Student: What chemical problem does this site pose? The target is a nucleotidyltransferase domain-containing protein from Bacillales, and the binder is a nanobody.

Target sequence: MITLLRGSVNNLKKENVLYSNLDFYLFGSLLYTNSPNDIDLIIVYNKDKISIQDILLLRKHLYCSFFNEFKITLDITLLTKQEEKSLNFIQTEKAISLL

Starting nanobody: QVQLVETGGGSVQAGDSLTLSCAASERTFSDYNVGWYRQVPGKEREPVAALLAFGGSRNYADSVEGRFTISRDNAKNTMYLRMSSLKPEDTAVYYCAATRDFYILLKYAYWGQGTQVTVSS

The two are predicted to dock like this:
């Protein structure tokens, strides 16, 4: 599962510069079980490069695409770089980078 | 069907500026996500810049950040790539691309034929 997710993110980043400005992290039950109901994904973005309207649309596209193509349900948390700095969510949740 | 036509390519010296244009046949071009790509012969085509329709976000490859600007004029159904401080490594065929599909990952459905940019030392 993790290898599939890393491969998918890497392909997105190669195809469109929008994705190369995003940081993707995996957390939650997938790290500890073989059969999670949902895949917990964090996307950290720079609000000076990607507007809130565009990142919300991107989240919807990713959710629908992964469900339609892989039957994977993504639970996507969006954080700006500043929000992550303030909350330290990645370290607290022991999230792993998908790059 | 959307037809895209690039113009504005040519030969320039390092440090010069050049603006590429991409004219679209579709009158509602403002609804399209648009992008610029470039390809050096023998290498894979690489993304250069993107401009999203909905929120207007603009994104650039690291190699061109601060030097290139993507924009559009919806009244003229035309998008642009303004390239400044050009370097010999910017030499490539430049392609414009567009898509309207909001439910598929930002995959461009329509492509221009390309315009050559050559930057000499």
């Amino acid at each position: 599962m993790i290898t599939l997710l890393r491969g998918s993110v890497n392909n997105l980043k190669k195809e469109n510069v929008l994705y190369s400005n995003l940081d993707f992290y995996l957390f939650g039950s997938l790290l500890y079980t073989n059969s999670p109901n949902d895949i917990d994904l964090i996307i950290v973005y720079n609000k000076d490069k990607i507007s809130i309207q565009d990142i919300l649309l991107l989240r919807k596209h990713l959710y629908c695409s992964f469900f339609n193509e892989f039957k994977i349900t993504l639970d996507i948390t969006l954080l700006t770089k500043q929000e992550e700095k303030s909350l330290n969510f990645i370290q607290t949740e022991k999230a792993i980078s998908l790059l | 069907q959307v037809q895209l036509v690039e113009t504005g390519g040519g030969s320039v010296q390092a440090g010069d500026s050049l603006t590429l244009s991409c004219a679209a046949s579709e009158r509602t071009f403002s609804d399209y996500n648009v992008g610029w790509y470039r390809q050096v012969p023998g290498k894979e085509r690489e993304p250069v810049a993107a401009l999203l329709a909905f929120g207007g976000s603009r994104n650039y490859a690291d190699s061109v950040e601060g030097r290139f600007t993507i924009s559009r004029d919806n009244a003229k159904n035309t998008m642009y790539l303004r390239m400044s401080s050009l370097k010999p490594e910017d030499t490539a065929v430049y392609y414009c691309a567009a898509t309207r599909d909001f439910y598929i990952l930002l995959k461009y459905a329509y492509w221009g034929q390309g315009t050559q940019v050559t930057v000499s030392s």

Tutor: Its helices and loops mix greasy side chains with charged and polar ones, so a binder must cover the former without stranding the latter away from water. All effects on binding here come from structure prediction, as do the structures, and none is measured. Numbering is sequential along each chain, with no antibody scheme. Each candidate carries binder substitutions and is compared with the reference, the best design so far.

Student: What happens with phenylalanine 54 to tyrosine and arginine 58 to leucine, both in CDR2?

Tutor: Predicted affinity decreases. Phe54 rests against target Gln53 and Leu57, whereas tyrosine finds no lasting contact, and binder Gly55 loses its backbone hydrogen bond to target Asp54. Either residue at 58 only grazes target Lys49.

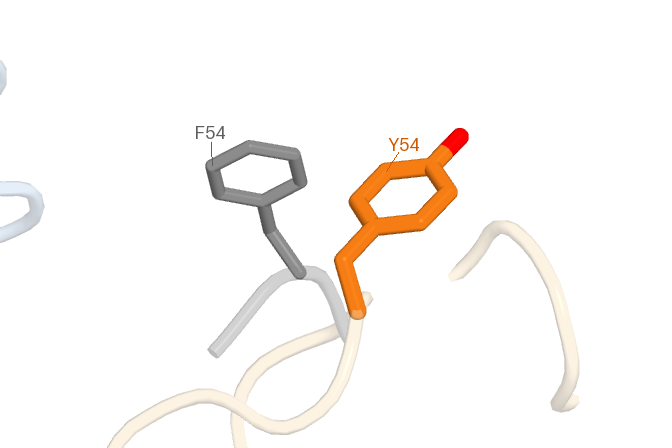
Phenylalanine 54 to tyrosine, with the old binder overlaid on the new pose and no target residue close enough to draw; close-ups show old side chains gray, new ones orange and target residues blue. Throughout, dashed lines are the polar contacts of just the one model drawn; the text counts only contacts that most of the models share.

Student: And glycine 55 to proline, with isoleucine 104 to valine in CDR3?

Tutor: The pair underperforms in silico, with no reliable pose. Ile104 only brushes target His61, but Gly55 bonds to target Asp54 through its backbone, which proline could disrupt by removing the amide hydrogen.

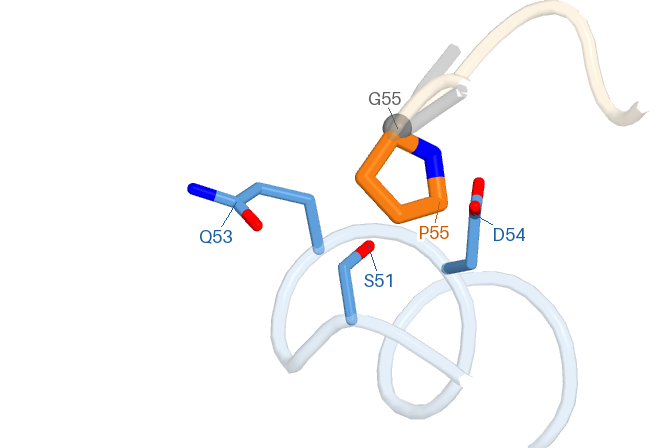
Glycine 55 to proline, overlaid on the earlier pose, near target Ser51, Gln53 and Asp54.

Student: Glycine 55 to serine, tyrosine 103 to leucine and leucine 106 to phenylalanine?

Tutor: They come out behind in the prediction. The original residues meet target Asp54, His61 and Asn16, respectively, but the new pose is too uncertain to show which change matters.

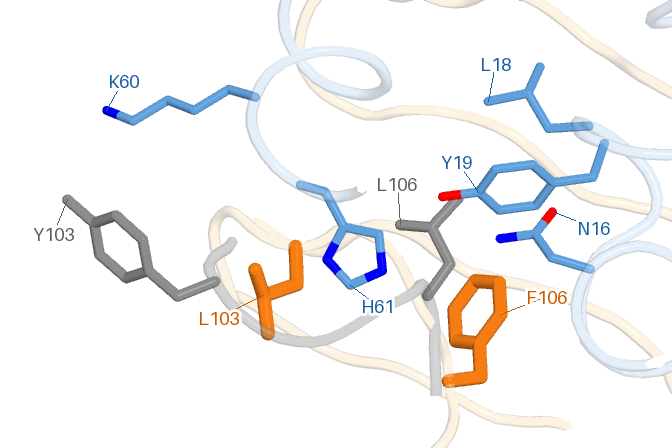
Tyrosine 103 to leucine and leucine 106 to phenylalanine, near target Asn16, Leu18, Tyr19, Lys60 and His61.

Student: How about arginine 58 to histidine, phenylalanine 102 to leucine and tyrosine 108 to leucine?

Tutor: Predicted affinity decreases sharply, and placement becomes uncertain. Phe102 lies against target Leu57 and His61, while Tyr108 hydrogen-bonds to target Asn16, which a leucine side chain cannot do. Neither can be blamed alone.

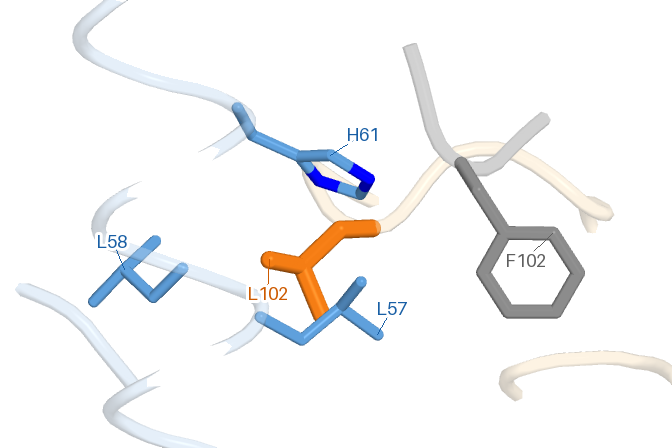
Phenylalanine 102 to leucine, overlaid on the earlier pose, near target Leu57, Leu58 and His61.

Student: Phenylalanine 54 to tryptophan, serine 57 to alanine and leucine 106 to methionine?

Tutor: This is computed to be very unfavorable, without a dependable pose. Ser57 hydrogen-bonds to target Ser51 and Asp54, so losing its hydroxyl is a plausible cause, though tryptophan's bulk or the methionine could contribute.

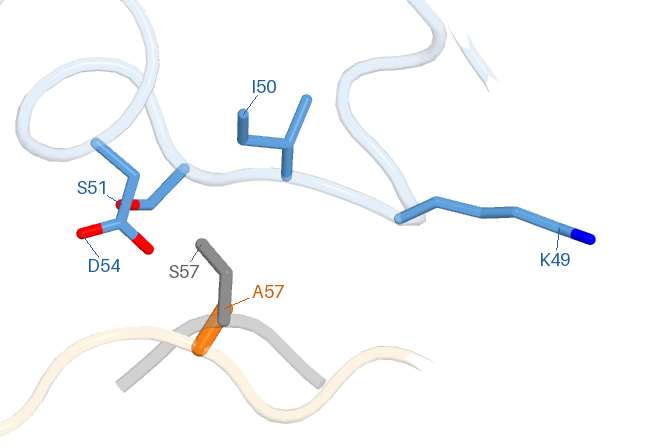
Serine 57 to alanine, near target Lys49, Ile50, Ser51 and Asp54.

Student: What of leucine 52 to tyrosine with glycine 55 to asparagine?

Tutor: They are expected to hurt badly. Leu52 nestles against target Leu18 and Asp54, near Gly55. Larger residues may crowd this stretch of CDR2, but no trustworthy pose emerges to show it.

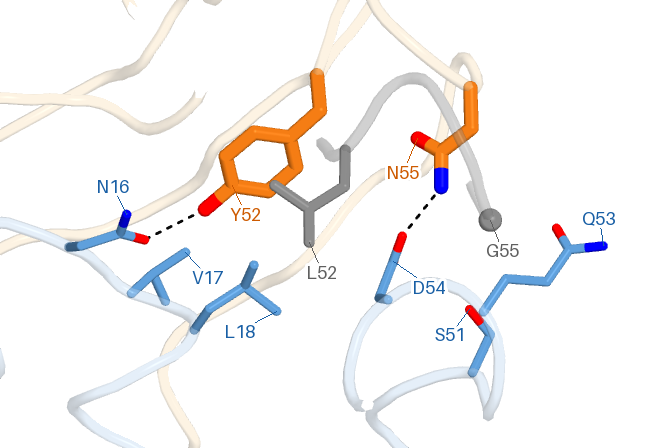
Leucine 52 to tyrosine and glycine 55 to asparagine, near target Asn16, Val17, Leu18, Ser51, Gln53 and Asp54.

Student: Phenylalanine 54 to methionine, leucine 105 to isoleucine and lysine 107 to histidine?

Tutor: The candidate falls behind in the prediction. Methionine only skims the target's Gln53 and Leu57, where phenylalanine packs. The CDR3 positions lose their faint contacts, 105 with target Tyr19 and His61, and 107 with target Glu15.

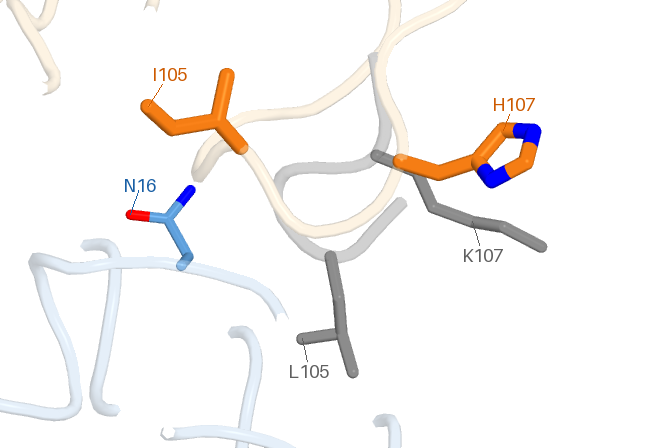
Leucine 105 to isoleucine and lysine 107 to histidine, with the old binder overlaid, near target Asn16.

Student: Leucine 52 to isoleucine, arginine 58 to tyrosine and leucine 105 to isoleucine?

Tutor: Together they underperform in silico. Tyr58 and Ile105 gain backbone hydrogen bonds to target Lys49 and Tyr19, respectively. However, positions 52 and 55 let go of target Asp54, and Phe54 leaves target Leu57. Those losses apparently outweigh the gains.

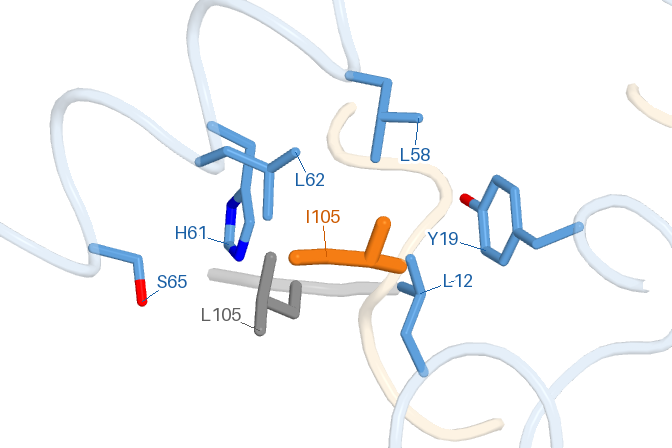
Leucine 105 to isoleucine, near target Leu12, Tyr19, Leu58, His61, Leu62 and Ser65.

Student: Phenylalanine 54 to asparagine, phenylalanine 102 to proline and leucine 106 to alanine?

Tutor: The combination is computed to be unfavorable. Both rings cover target Leu57, and neither replacement holds a contact. Ala106 meets target Glu15 instead of Asn16, while binder Gly55 and Ser57 lose backbone bonds to target Asp54.

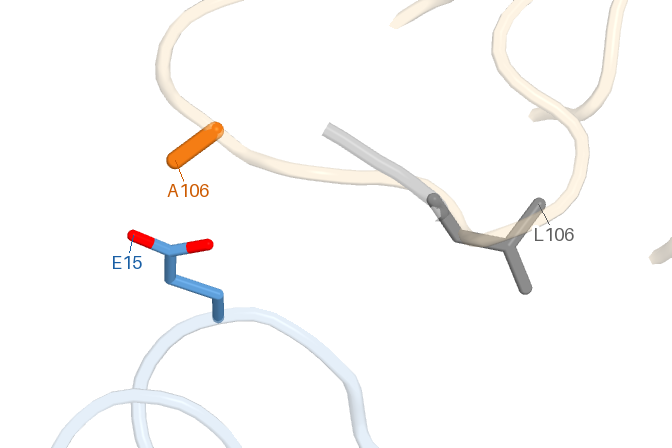
Leucine 106 to alanine, near target Glu15.

Student: And leucine 52 to lysine with phenylalanine 54 to tyrosine?

Tutor: Predicted affinity decreases steeply, leaving no credible pose. Lysine might seem suited to target Asp54, but position 52 also faces target Leu18, where burying a charge could be costly. The tyrosine may share responsibility.

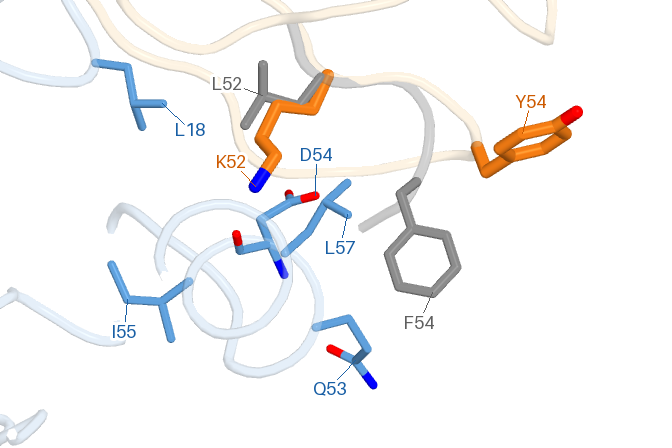
Leucine 52 to lysine and phenylalanine 54 to tyrosine, overlaid on the earlier pose, near target Leu18, Gln53, Asp54, Ile55 and Leu57.

Student: What about aspartate 101 to methionine alone?

Tutor: It is expected to hurt greatly, and the pose becomes unreliable. Asp101 has no persistent target contact, so contacts don't explain this. Perhaps it helps shape CDR3.

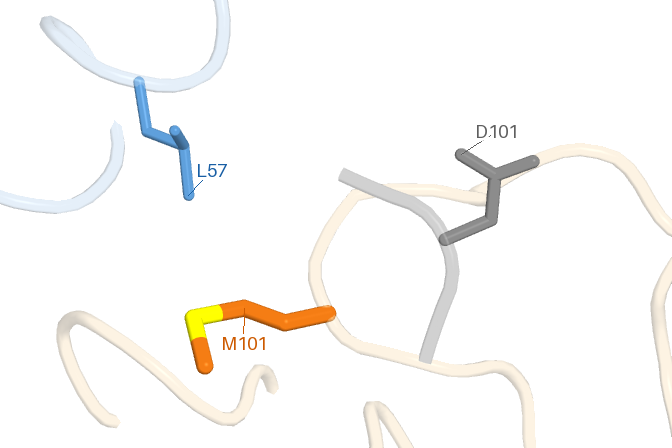
Aspartate 101 to methionine, overlaid on the earlier pose, near target Leu57.

Student: Phenylalanine 54 to leucine and tyrosine 103 to aspartate?

Tutor: This pair outperforms in silico and becomes the reference. Leucine keeps the packing against target Gln53 and Leu57, so a ring seems unnecessary there. Asp103 gives up tyrosine's backbone bond to target His61, and binder Asn59 loses one to target Lys49's backbone. The contacts don't explain the gain, and neither substitution can claim it alone.

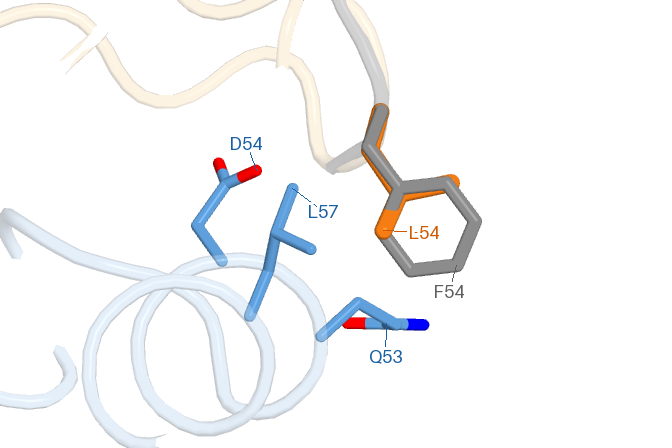
Phenylalanine 54 to leucine, near target Gln53, Asp54 and Leu57.

Student: Aspartate 101 to tyrosine?

Tutor: That comes out far behind in the prediction. Aspartate now lightly touches target Leu57 and His61; tyrosine grazes only the former. Despite new contacts elsewhere, binder Leu54 loses its packing and Tyr108 its bond to target Asn16. As with methionine, a larger, uncharged residue may reshape the loop.

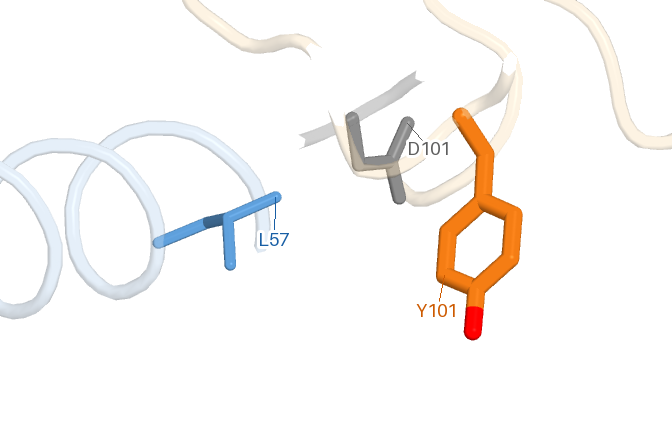
Aspartate 101 to tyrosine, near target Leu57.

Student: Asparagine 59 to isoleucine, isoleucine 104 to proline and lysine 107 to arginine?

Tutor: Predicted affinity increases, and all three enter the reference. Ile59 trades a hydrogen bond to target Asn21 for packing against it and Ile50, while still covering Val17 and Leu18, a greasy patch that plausibly suits it. Arg107 forms a salt bridge with target Glu15, which lysine does not hold. Pro104 makes little contact but may stiffen CDR3. In the framework, Tyr60's backbone bonds to target Asn21 and Glu65 pairs with target Lys49. The credit cannot be divided.

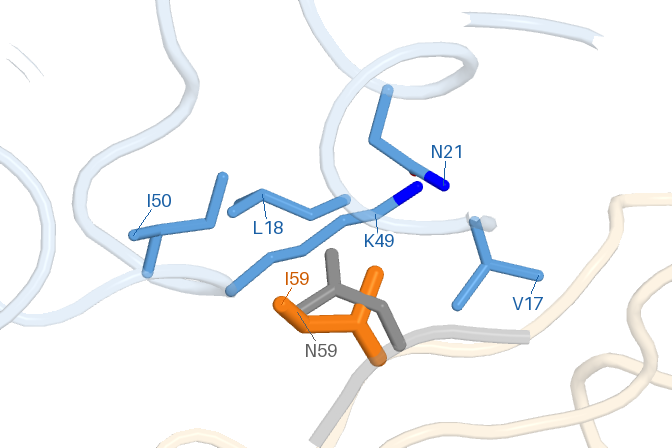
Asparagine 59 to isoleucine, near target Val17, Leu18, Asn21, Lys49 and Ile50.

Student: How does leucine 52 to alanine fare?

Tutor: It underperforms severely in silico. Alanine still reaches target Leu18 and Asp54, but binder Pro47 slips from target Glu15 and Asn16, and Leu105 from target Leu12. Leucine's size and shape probably help seat the whole interface.

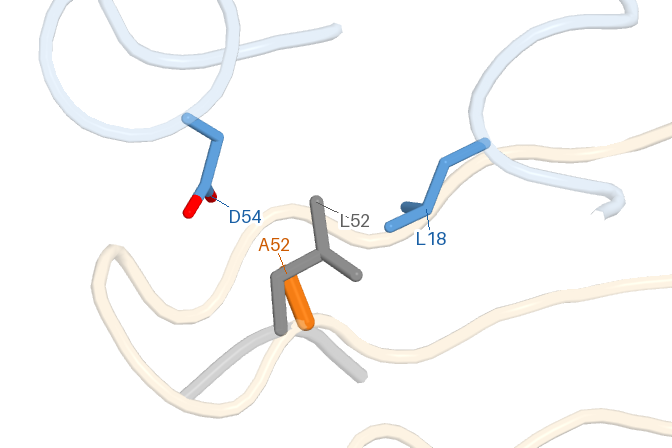
Leucine 52 to alanine, near target Leu18 and Asp54.

Student: Glycine 55 to serine, by itself?

Tutor: It is computed to be strongly unfavorable. Serine hydrogen-bonds to target Asp54, but glycine's backbone bond disappears, as do binder Leu54's packing on target Leu57 and Ser57's bond to the backbone of target Ser51. This turn may need a conformation that glycine adopts most easily.

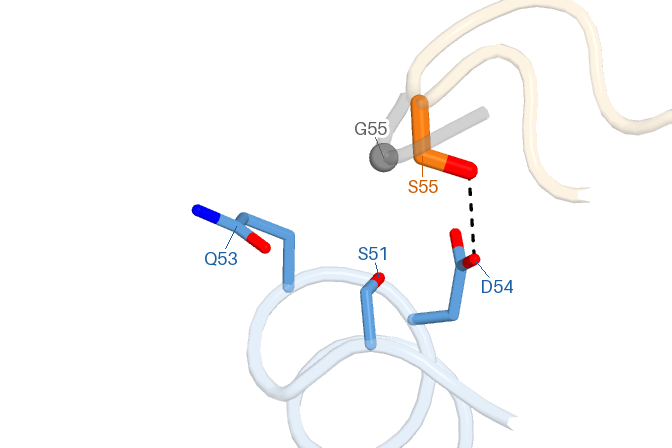
Glycine 55 to serine, near target Ser51, Gln53 and Asp54.

Student: Glycine 55 to arginine, serine 57 to proline and isoleucine 59 to tyrosine?

Tutor: Predicted affinity decreases substantially. Arg55 finds no stable partner, and Pro57 forfeits serine's hydrogen bonds to target Ser51 and Asp54. Tyr59 bonds to that aspartate but abandons target Val17 and Asn21, apparently a poor exchange.

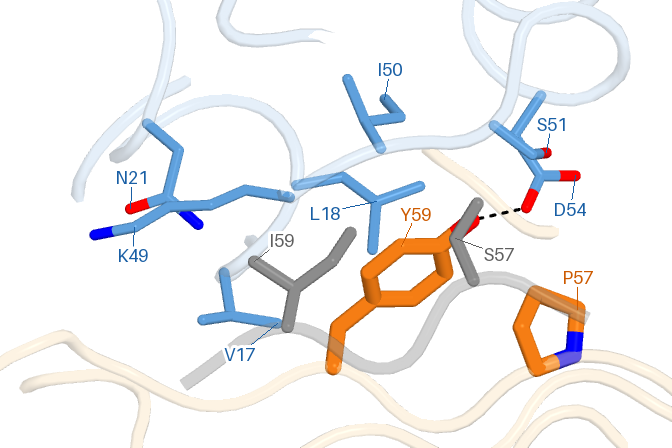
Isoleucine 59 to tyrosine and serine 57 to proline, near target Val17, Leu18, Asn21, Lys49, Ile50, Ser51 and Asp54.

Student: Phenylalanine 102 to aspartate?

Tutor: This is expected to help, and it joins the reference. The ring's packing on target Leu57 and His61 goes, along with the backbone bond to His61, which aspartate merely brushes. Neighbors take over: binder Asp101 settles against target Leu57, and Leu105's backbone bonds to target His61. CDR3 seems to reseat itself. Leucine and proline here accompanied other substitutions, so their predicted losses need not mean the ring is required.

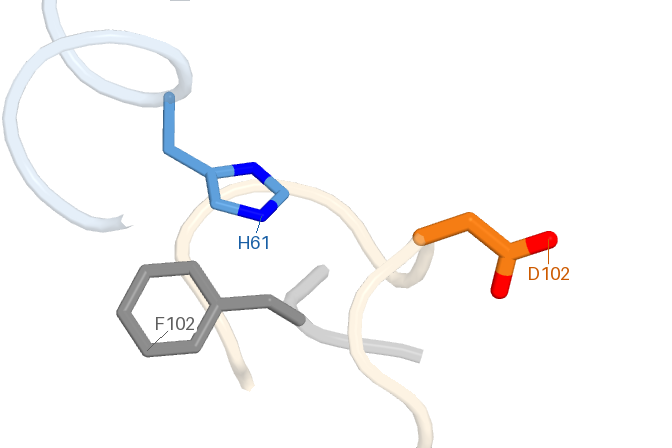
Phenylalanine 102 to aspartate, with the old binder overlaid, near target His61.

Student: Leucine 52 to threonine, glycine 55 to tyrosine and glycine 56 to tyrosine?

Tutor: They come out far behind in the prediction. Thr52 adds a hydrogen bond to target Asp54, and Tyr55 leans on it and Gln53, while Tyr56 hardly engages. Yet Gly55's backbone bond vanishes and binder Leu54 loses its packing, suggesting that bulk displaces the turn.

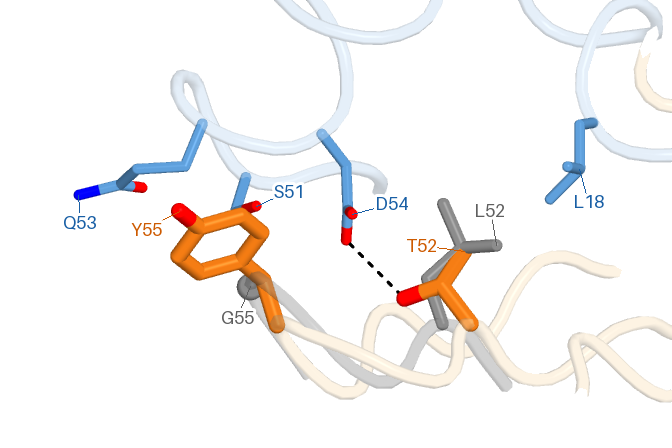
Glycine 55 to tyrosine and leucine 52 to threonine, near target Leu18, Ser51, Gln53 and Asp54.

Student: Which design is best overall?

Tutor: The one carrying Leu54, Ile59, Asp102, Asp103, Pro104 and Arg107. It far outperforms the start in silico, with a confidently predicted interface.

Its sequence: QVQLVETGGGSVQAGDSLTLSCAASERTFSDYNVGWYRQVPGKEREPVAALLALGGSRIYADSVEGRFTISRDNAKNTMYLRMSSLKPEDTAVYYCAATRDDDPLLRYAYWGQGTQVTVSS

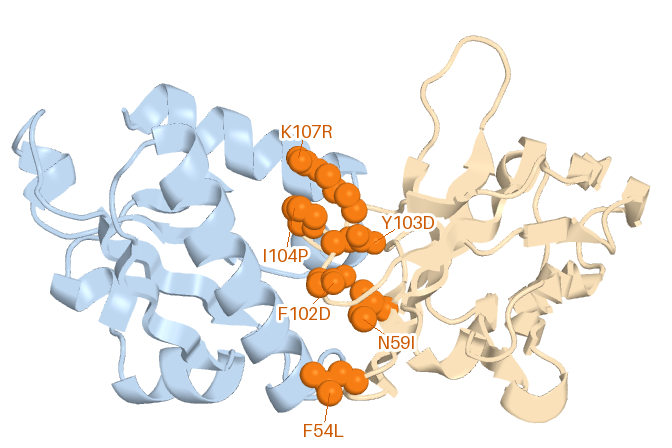
The whole final complex, target pale blue and binder pale orange, with side chains that differ from the start as orange spheres.

Student: So what does this target want from a binder?

Tutor: The predictions favor aliphatic side chains over its greasy patches. Binder Leu52 and Ile59 cover target Leu18, Leu54 meets target Leu57, and Leu105 and Leu106 lie against the helix bearing target His61. Framework Pro47 and Tyr37 engage the stretch around target Glu15.

For polar contacts, they favor Gly55's backbone and Ser57's hydroxyl and backbone around target Asp54 and Ser51, with Arg107 opposite target Glu15 and Glu65 opposite target Lys49. In CDR3, they favor keeping aspartate at 101 and, in this setting, aspartate over phenylalanine at 102.

They disfavor shrinking Leu52, putting a large uncharged residue at 101, or replacing Gly55 even with serine. Changes to Ser57 also look risky, though they appear only in combinations. A new hydrogen bond is not expected to pay when it unseats the surrounding contacts.